# Side-chain swaps in a minibinder against bacterial flavodoxin

Target, bacterial flavodoxin: MKIAVISYSLTGNNEVLAKGVAGALPAEHIRLTEDKRRTNATIFGDVVLGRTPKVRPGPESMAPYDLVIFVGPVWMGTAAFPFRAYFRRLKKEAKRYAYISLSGGSLGSNTKLSANLKKQTGRAPEAVVDLHIADLLPQDPKPTTKDIGAYRVSEETARRLTGTVVGKLREKVLKEA

Starting binder: QINAEDEEEIYELFMQLIRLYIENDGDDEEITEEELERAFRAFKRMLKEFGKKNFDKFLSEAF

The predicted pose of the binder on its target:
Amino acid sequence: MKIAVISYSLTGNNEVLAKGVAGALPAEHIRLTEDKRRTNATIFGDVVLGRTPKVRPGPESMAPYDLVIFVGPVWMGTAAFPFRAYFRRLKKEAKRYAYISLSGGSLGSNTKLSANLKKQTGRAPEAVVDLHIADLLPQDPKPTTKDIGAYRVSEETARRLTGTVVGKLREKVLKEA
Amino acid sequence: QINAEDEEEIYELFMQLIRLYIENDGDDEEITEEELERAFRAFKRMLKEFGKKNFDKFLSEAF
Repeated sequence: MKIAVISYSLTGNNEVLAKGVAGALPAEHIRLTEDKRRTNATIFGDVVLGRTPKVRPGPESMAPYDLVIFVGPVWMGTAAFPFRAYFRRLKKEAKRYAYISLSGGSLGSNTKLSANLKKQTGRAPEAVVDLHIADLLPQDPKPTTKDIGAYRVSEETARRLTGTVVGKLREKVLKEA
Repeated sequence: QINAEDEEEIYELFMQLIRLYIENDGDDEEITEEELERAFRAFKRMLKEFGKKNFDKFLSEAF
């Protein structure tokens, strides 16, 4: 089985996680980039306008793989829009997939993420792993949105989160004993 | 829970964010009137789901 980890990251947290997961499976790591720098305004606008951002590489990069594991943020309760071209391609081509996110988490769990992914791809993801930055910060006092936005995952925390993610993938997606 | 006065206020906020989107070169494509109408309906749904207070947190945490 050929596996790709396909990542998108704004602050680097999801990229560090994606690198760890790809190394541990193992899997090929495909890092998505955009030509233009993201701001809150461009994220908001793409979400409400329903735009499909242009990304490199394009979704044809999925062709060699049997299983695709997306790692990226959650934007307004849905998967980050840079993946949208890939999800549109998955609607046309049956591939197994999962979604992994290290997101902010101050609004709680992203409970509609799986349903939204199913709507975009035509199939339910085999797993959703919804990790929260808010849970990684000291809780006394409770982290602010500024604390969450400034968070950069340490190497040690990345290894721990990778172990959690890979364990869930092996159980739910790879069905390994 | 959205009345006419709140909707006018919400529309002003929406348009401020759209102007920022344009200023930040958010897309190469021109925004049509139909797209704006759909986007405003989507924005209203998001505010209803998250609430105004939580929406500011959401924007700060997208990253």

Every structure and effect reported here came from a model's prediction of the interface, not from measurement.

## Binder helix 2 and the C-terminal end

The first design introduced A39S into the starting binder, and the predicted verdict was a loss. Binder Ala39, in helix 2, had rested against target Val48 and Leu49, whereas the serine design could not be placed reliably. A hydroxyl probably suited this nonpolar patch poorly.

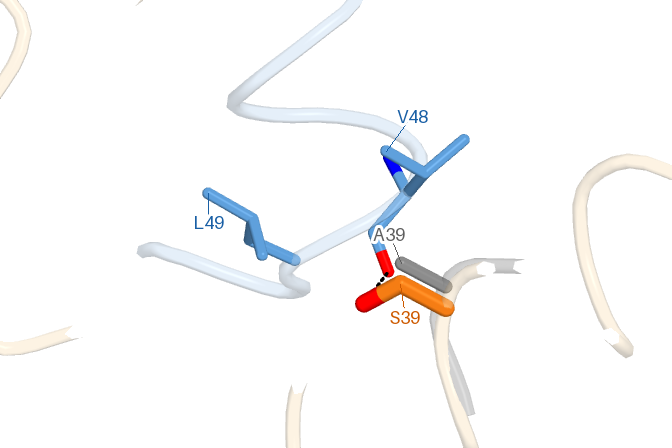
A39S beside target Val48 and Leu49, with the old side chain gray, the new one orange and target residues blue. Only one of the repeated predictions is pictured each time, with dashes for its possible hydrogen bonds; some don't hold up in repeat predictions, and the text doesn't count them.

The M46W swap was neutral for predicted binding and was not kept. Binder Met46, in helix 2, had touched target Val48 and Met76. Tryptophan retained only Met76, which binder Phe55 stopped contacting, so the larger side chain brought no evident benefit.

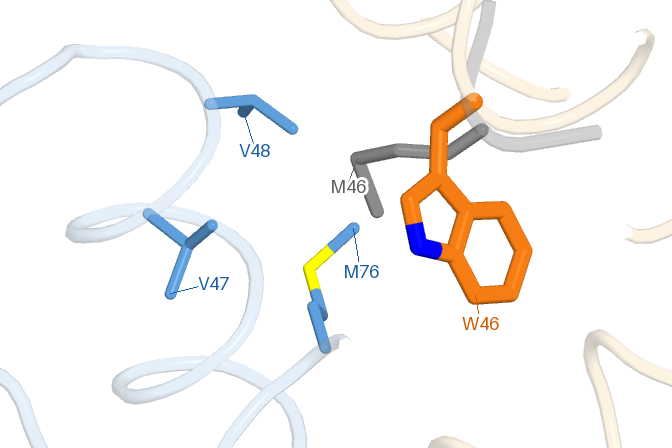
M46W with target Val47, Val48 and Met76.

Next to the parent, still the starting binder, the F63S design was predicted to bind about equally well. The binder's terminal Phe63 had lain against target Leu10, Thr39 and Asn40, while serine only grazed Leu10, Thr11, Pro73 and Trp75. The ring appeared dispensable despite its contacts, but the parent stayed unchanged.

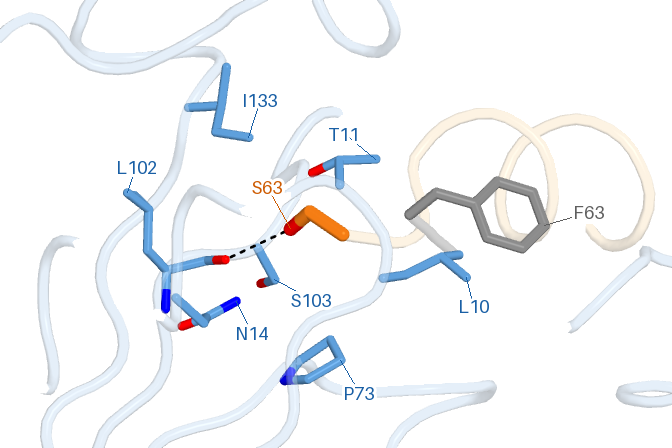
F63S with target residues including Leu10, Thr11 and Pro73.

For the binder carrying A62D, modelled association was on par with the parent, which was retained. Binder Ala62, in helix 3, had contacted target Ile43, and aspartate met target Gly149 instead. Binder Glu61 lost part of its contact with target Ser106 while binder Met46 reached target Phe44, changes that may have offset each other.

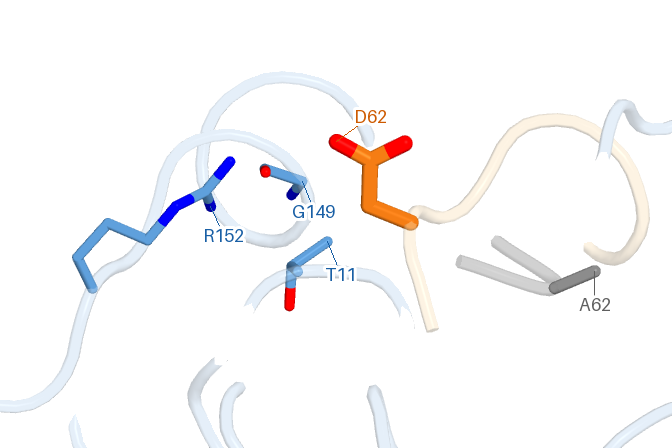
A62D with target Thr11, Gly149 and Arg152, the old binder superimposed on the new pose.

## The faces of the three binder helices

With Y21I/A39F, the binder was predicted to hold the target less firmly. Binder Tyr21, in helix 1, had lain against target Thr42, Gly45 and Leu49 and hydrogen-bonded to Asp46. No dependable complex emerged. Isoleucine cannot form that bond, and phenylalanine may have crowded target Val48 and Leu49, but the two effects could not be separated.

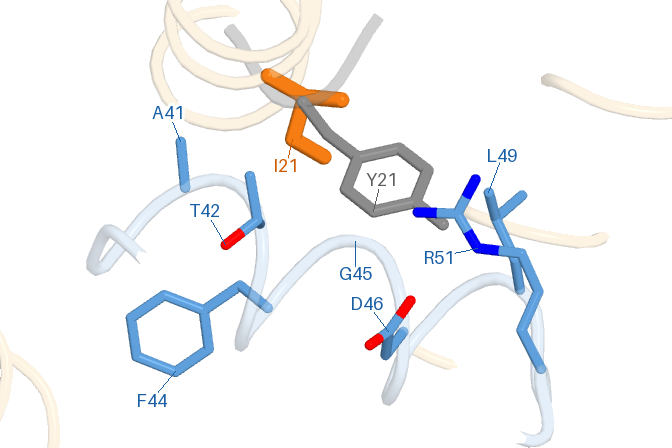
Y21I with target residues including Thr42, Gly45, Asp46 and Leu49.

With K57T, computed association seemed to hold, and the swap was set aside. Threonine touched target Leu107 as binder Lys57 had from helix 3, suggesting that this contact did not need a positive charge.

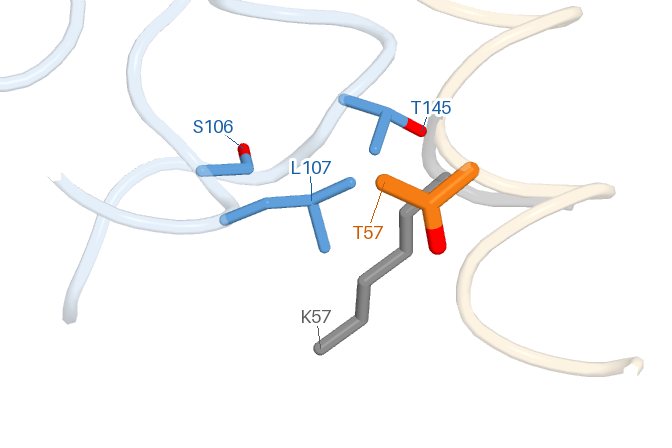
K57T with target Ser106, Leu107 and Thr145.

For A39R, the predicted verdict was a loss. The snug contact of binder Ala39 with target Val48 and Leu49 gave way to an uncertain arrangement. Together with the serine and phenylalanine designs, this suggested that the site preferred a side chain both small and nonpolar.

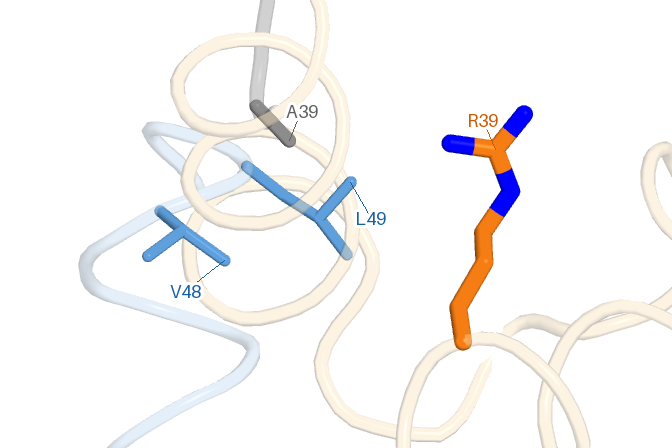
A39R superimposed on the parent's pose, with target Val48 and Leu49.

The E35K/S60H swaps hurt predicted binding. Binder Glu35, in helix 2, had formed a salt bridge with target Arg51, and binder Ser60, in helix 3, had touched target Thr145. The new contacts could not be assigned. Repulsion between lysine and Arg51 was a plausible cause, although the histidine may also have contributed.

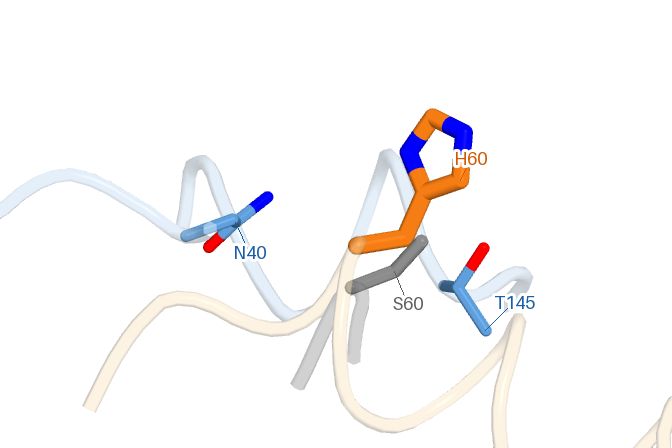
S60H with target Asn40 and Thr145.

## Around target Arg51, Val48 and Leu107

Compared with the parent, the E29D design was expected to bind about as well, and it was not carried forward. Glutamate and the shorter aspartate each only brushed target Arg51 from the binder's loop, so both the charge and the marginal contact were preserved.

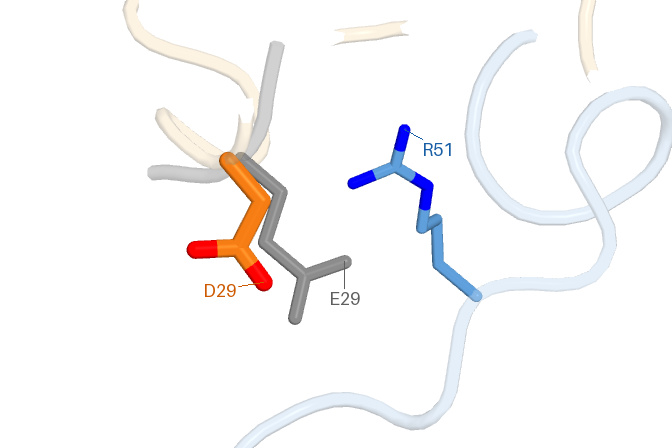
E29D with target Arg51.

For the binder carrying A42R, predicted association was favored over the parent. Binder Ala42, in helix 2, had scarcely reached target Val48. Arginine lay against it and hydrogen-bonded to the backbone of target Val47 and Val48, although binder Met46 lost its Val48 contact. Carbonyls at the end of a helix often lack partners, which may explain why a long hydrogen-bond donor suited this site. This design became the parent.

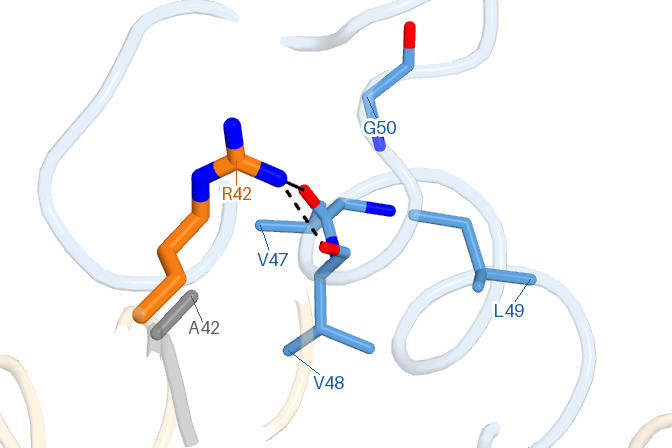
A42R with target Val47, Val48, Leu49 and Gly50.

With K57L, the modelled binder held the target less firmly. Leucine kept the contact that binder Lys57 had made with target Leu107 and added target Thr145, so the contacts did not explain the loss. Since threonine had been tolerated earlier, this position may have preferred some polarity.

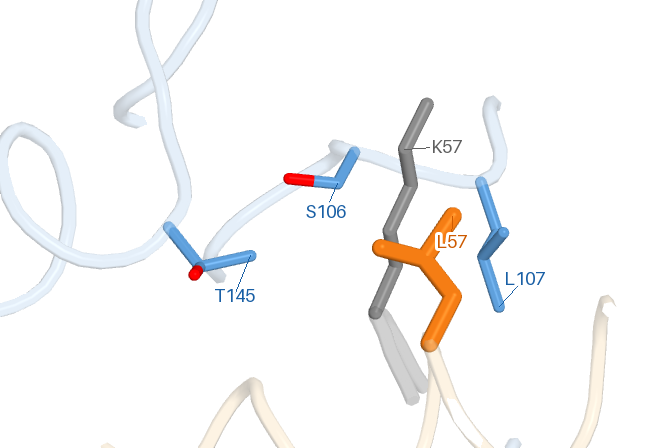
K57L with target Ser106, Leu107 and Thr145.

## Aromatic residues facing the target helix

With Y21H, computed association seemed to deteriorate. Histidine at binder position 21 touched only target Gly45, giving up tyrosine's contacts with Thr42 and Leu49 and its hydrogen bond to Asp46. The smaller ring probably covered too little of the target helix, and new contacts near the binder's C-terminus did not compensate.

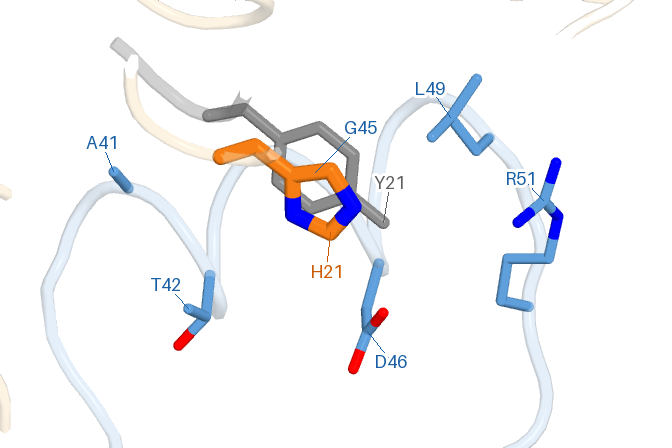
Y21H with target residues including Thr42, Gly45, Asp46 and Leu49.

For I18V/F55A, the predicted verdict was a large loss, with no trustworthy placement on the target. Binder Ile18, in helix 1, had made no consistent target contact, and binder Phe55, in helix 3, had only skimmed target Phe44 and Met76. Trimming both may have weakened the binder's own hydrophobic core, though neither swap was tested alone.

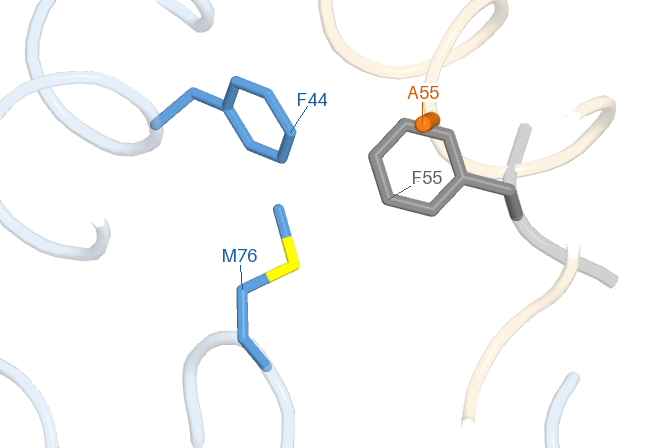
F55A with target Phe44 and Met76.

The F43P swap hurt predicted binding severely. Binder Phe43 had leaned on target Phe44, and the proline design had no well-defined binding mode. Proline removed the aromatic ring and, lacking a backbone amide hydrogen, probably also disrupted helix 2.

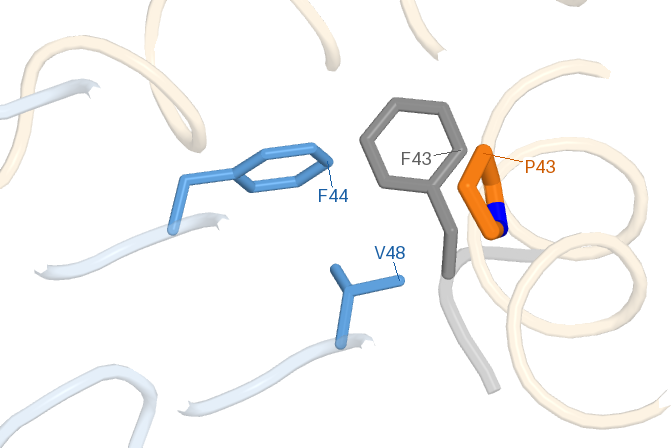
F43P with target Phe44 and Val48.

## The acidic loop region and the target Met76 patch

Next to the parent, the D27E design was predicted to bind equally well and was not adopted. Binder Asp27, in the loop, had formed a salt bridge with target Arg51, whereas glutamate made no lasting target contact. That bridge therefore appeared to contribute little.

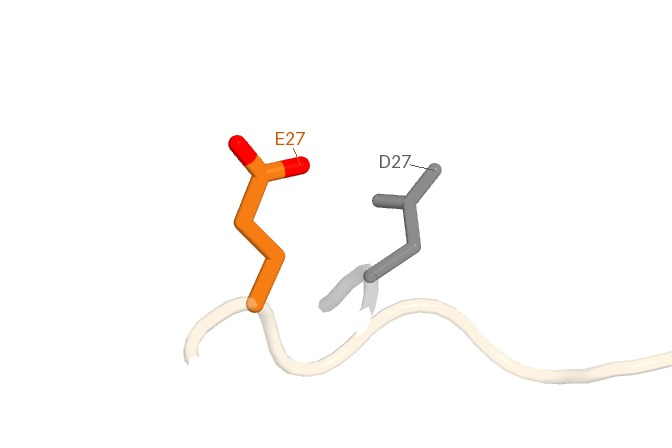
D27E, with the old binder superimposed on the new pose and no target residue near enough to be drawn.

For the binder carrying F58A, modelled association was favored over the parent. Binder Phe58, in helix 3, had made only glancing contact with target Met76 and Leu107, while alanine sat against Met76. Binder Leu59 also gained target Asn40 and Ile43, and binder Glu61 gained target Ile148. Removing the ring may have let the helix settle closer. The swap joined A42R in the parent.

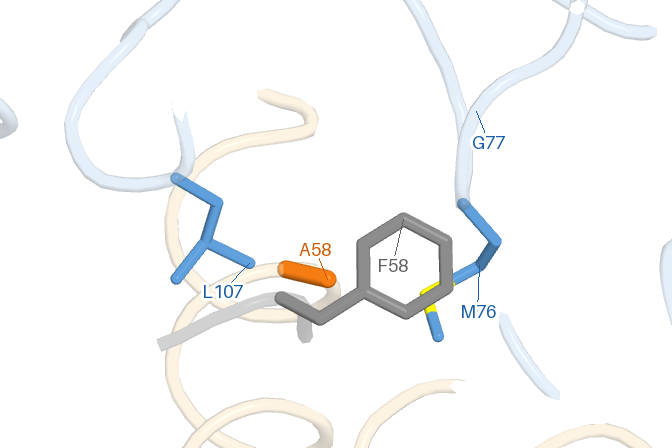
F58A with target Met76, Gly77 and Leu107.

With N24D/M46L, the binder was predicted to hold the target more firmly. Binder Asn24, in helix 1, had hardly touched target Thr39, Ala41 and Thr42, whereas aspartate, a good hydrogen-bond acceptor, contacted Thr39 and bonded to it. Binder Met46 had rested on target Val47 and Met76, and leucine only brushed these and Val48. Elsewhere, binder Ile18 gained target Phe44, binder Tyr21 lost its hydrogen bond to target Asp46, and binder Asp25 came close to that like-charged residue. The Thr39 bond may have outweighed the costs, but neither swap could be credited alone. Both were kept.

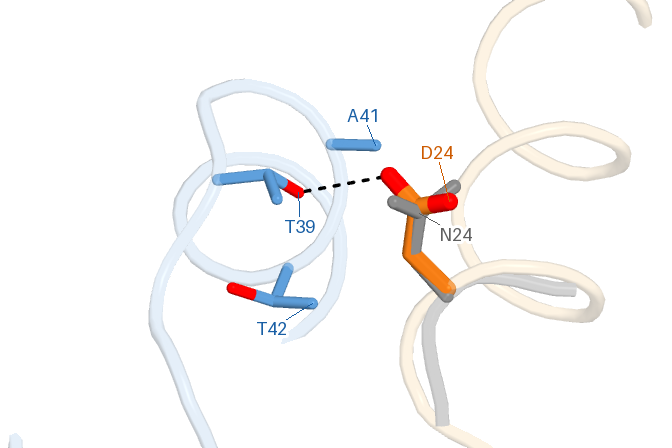
N24D with target Thr39, Ala41 and Thr42.

## The whole interface

The best design carried N24D/A42R/M46L/F58A. It was predicted to bind far better than the starting binder, with a confidently modelled interface.

Final binder: QINAEDEEEIYELFMQLIRLYIEDDGDDEEITEEELERAFRRFKRLLKEFGKKNFDKALSEAF

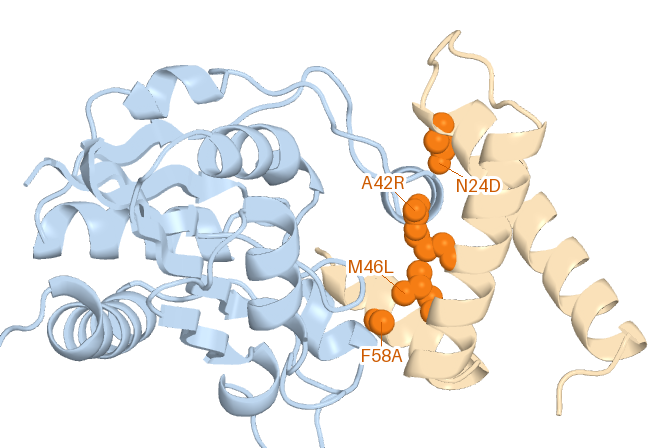
The final complex, with the target pale blue, the binder pale orange and the side chains changed by N24D/A42R/M46L/F58A as orange spheres.

The predictions favored a hydrophobic binder face against the target helix running from Asn40 to Leu49. Binder Phe14, Leu17, Ile18, Phe43, Phe55 and Leu59 surrounded target Phe44, and the large ring of binder Tyr21 lay along that helix. Alanine was preferred at binder position 39, against target Val48 and Leu49, and at position 58, against target Met76.

Around this center, the predictions favored polar partners: binder Arg42 for the backbone of target Val48 and, tested only alongside Leu46, binder Asp24 for target Thr39. The final model also paired binder Glu29 and Glu35 with target Arg51, binder Glu49 with target Lys112, and binder Glu61 with target Gly105 and Ser106, although the individual worth of these contacts was not established.

The predictions disfavored polar or bulky residues at binder position 39, a smaller side chain at 21, proline at 43 and leucine at 57, as well as the pairs E35K/S60H and I18V/F55A. Binder positions 27, 29, 46, 62 and 63 tolerated the swaps tried.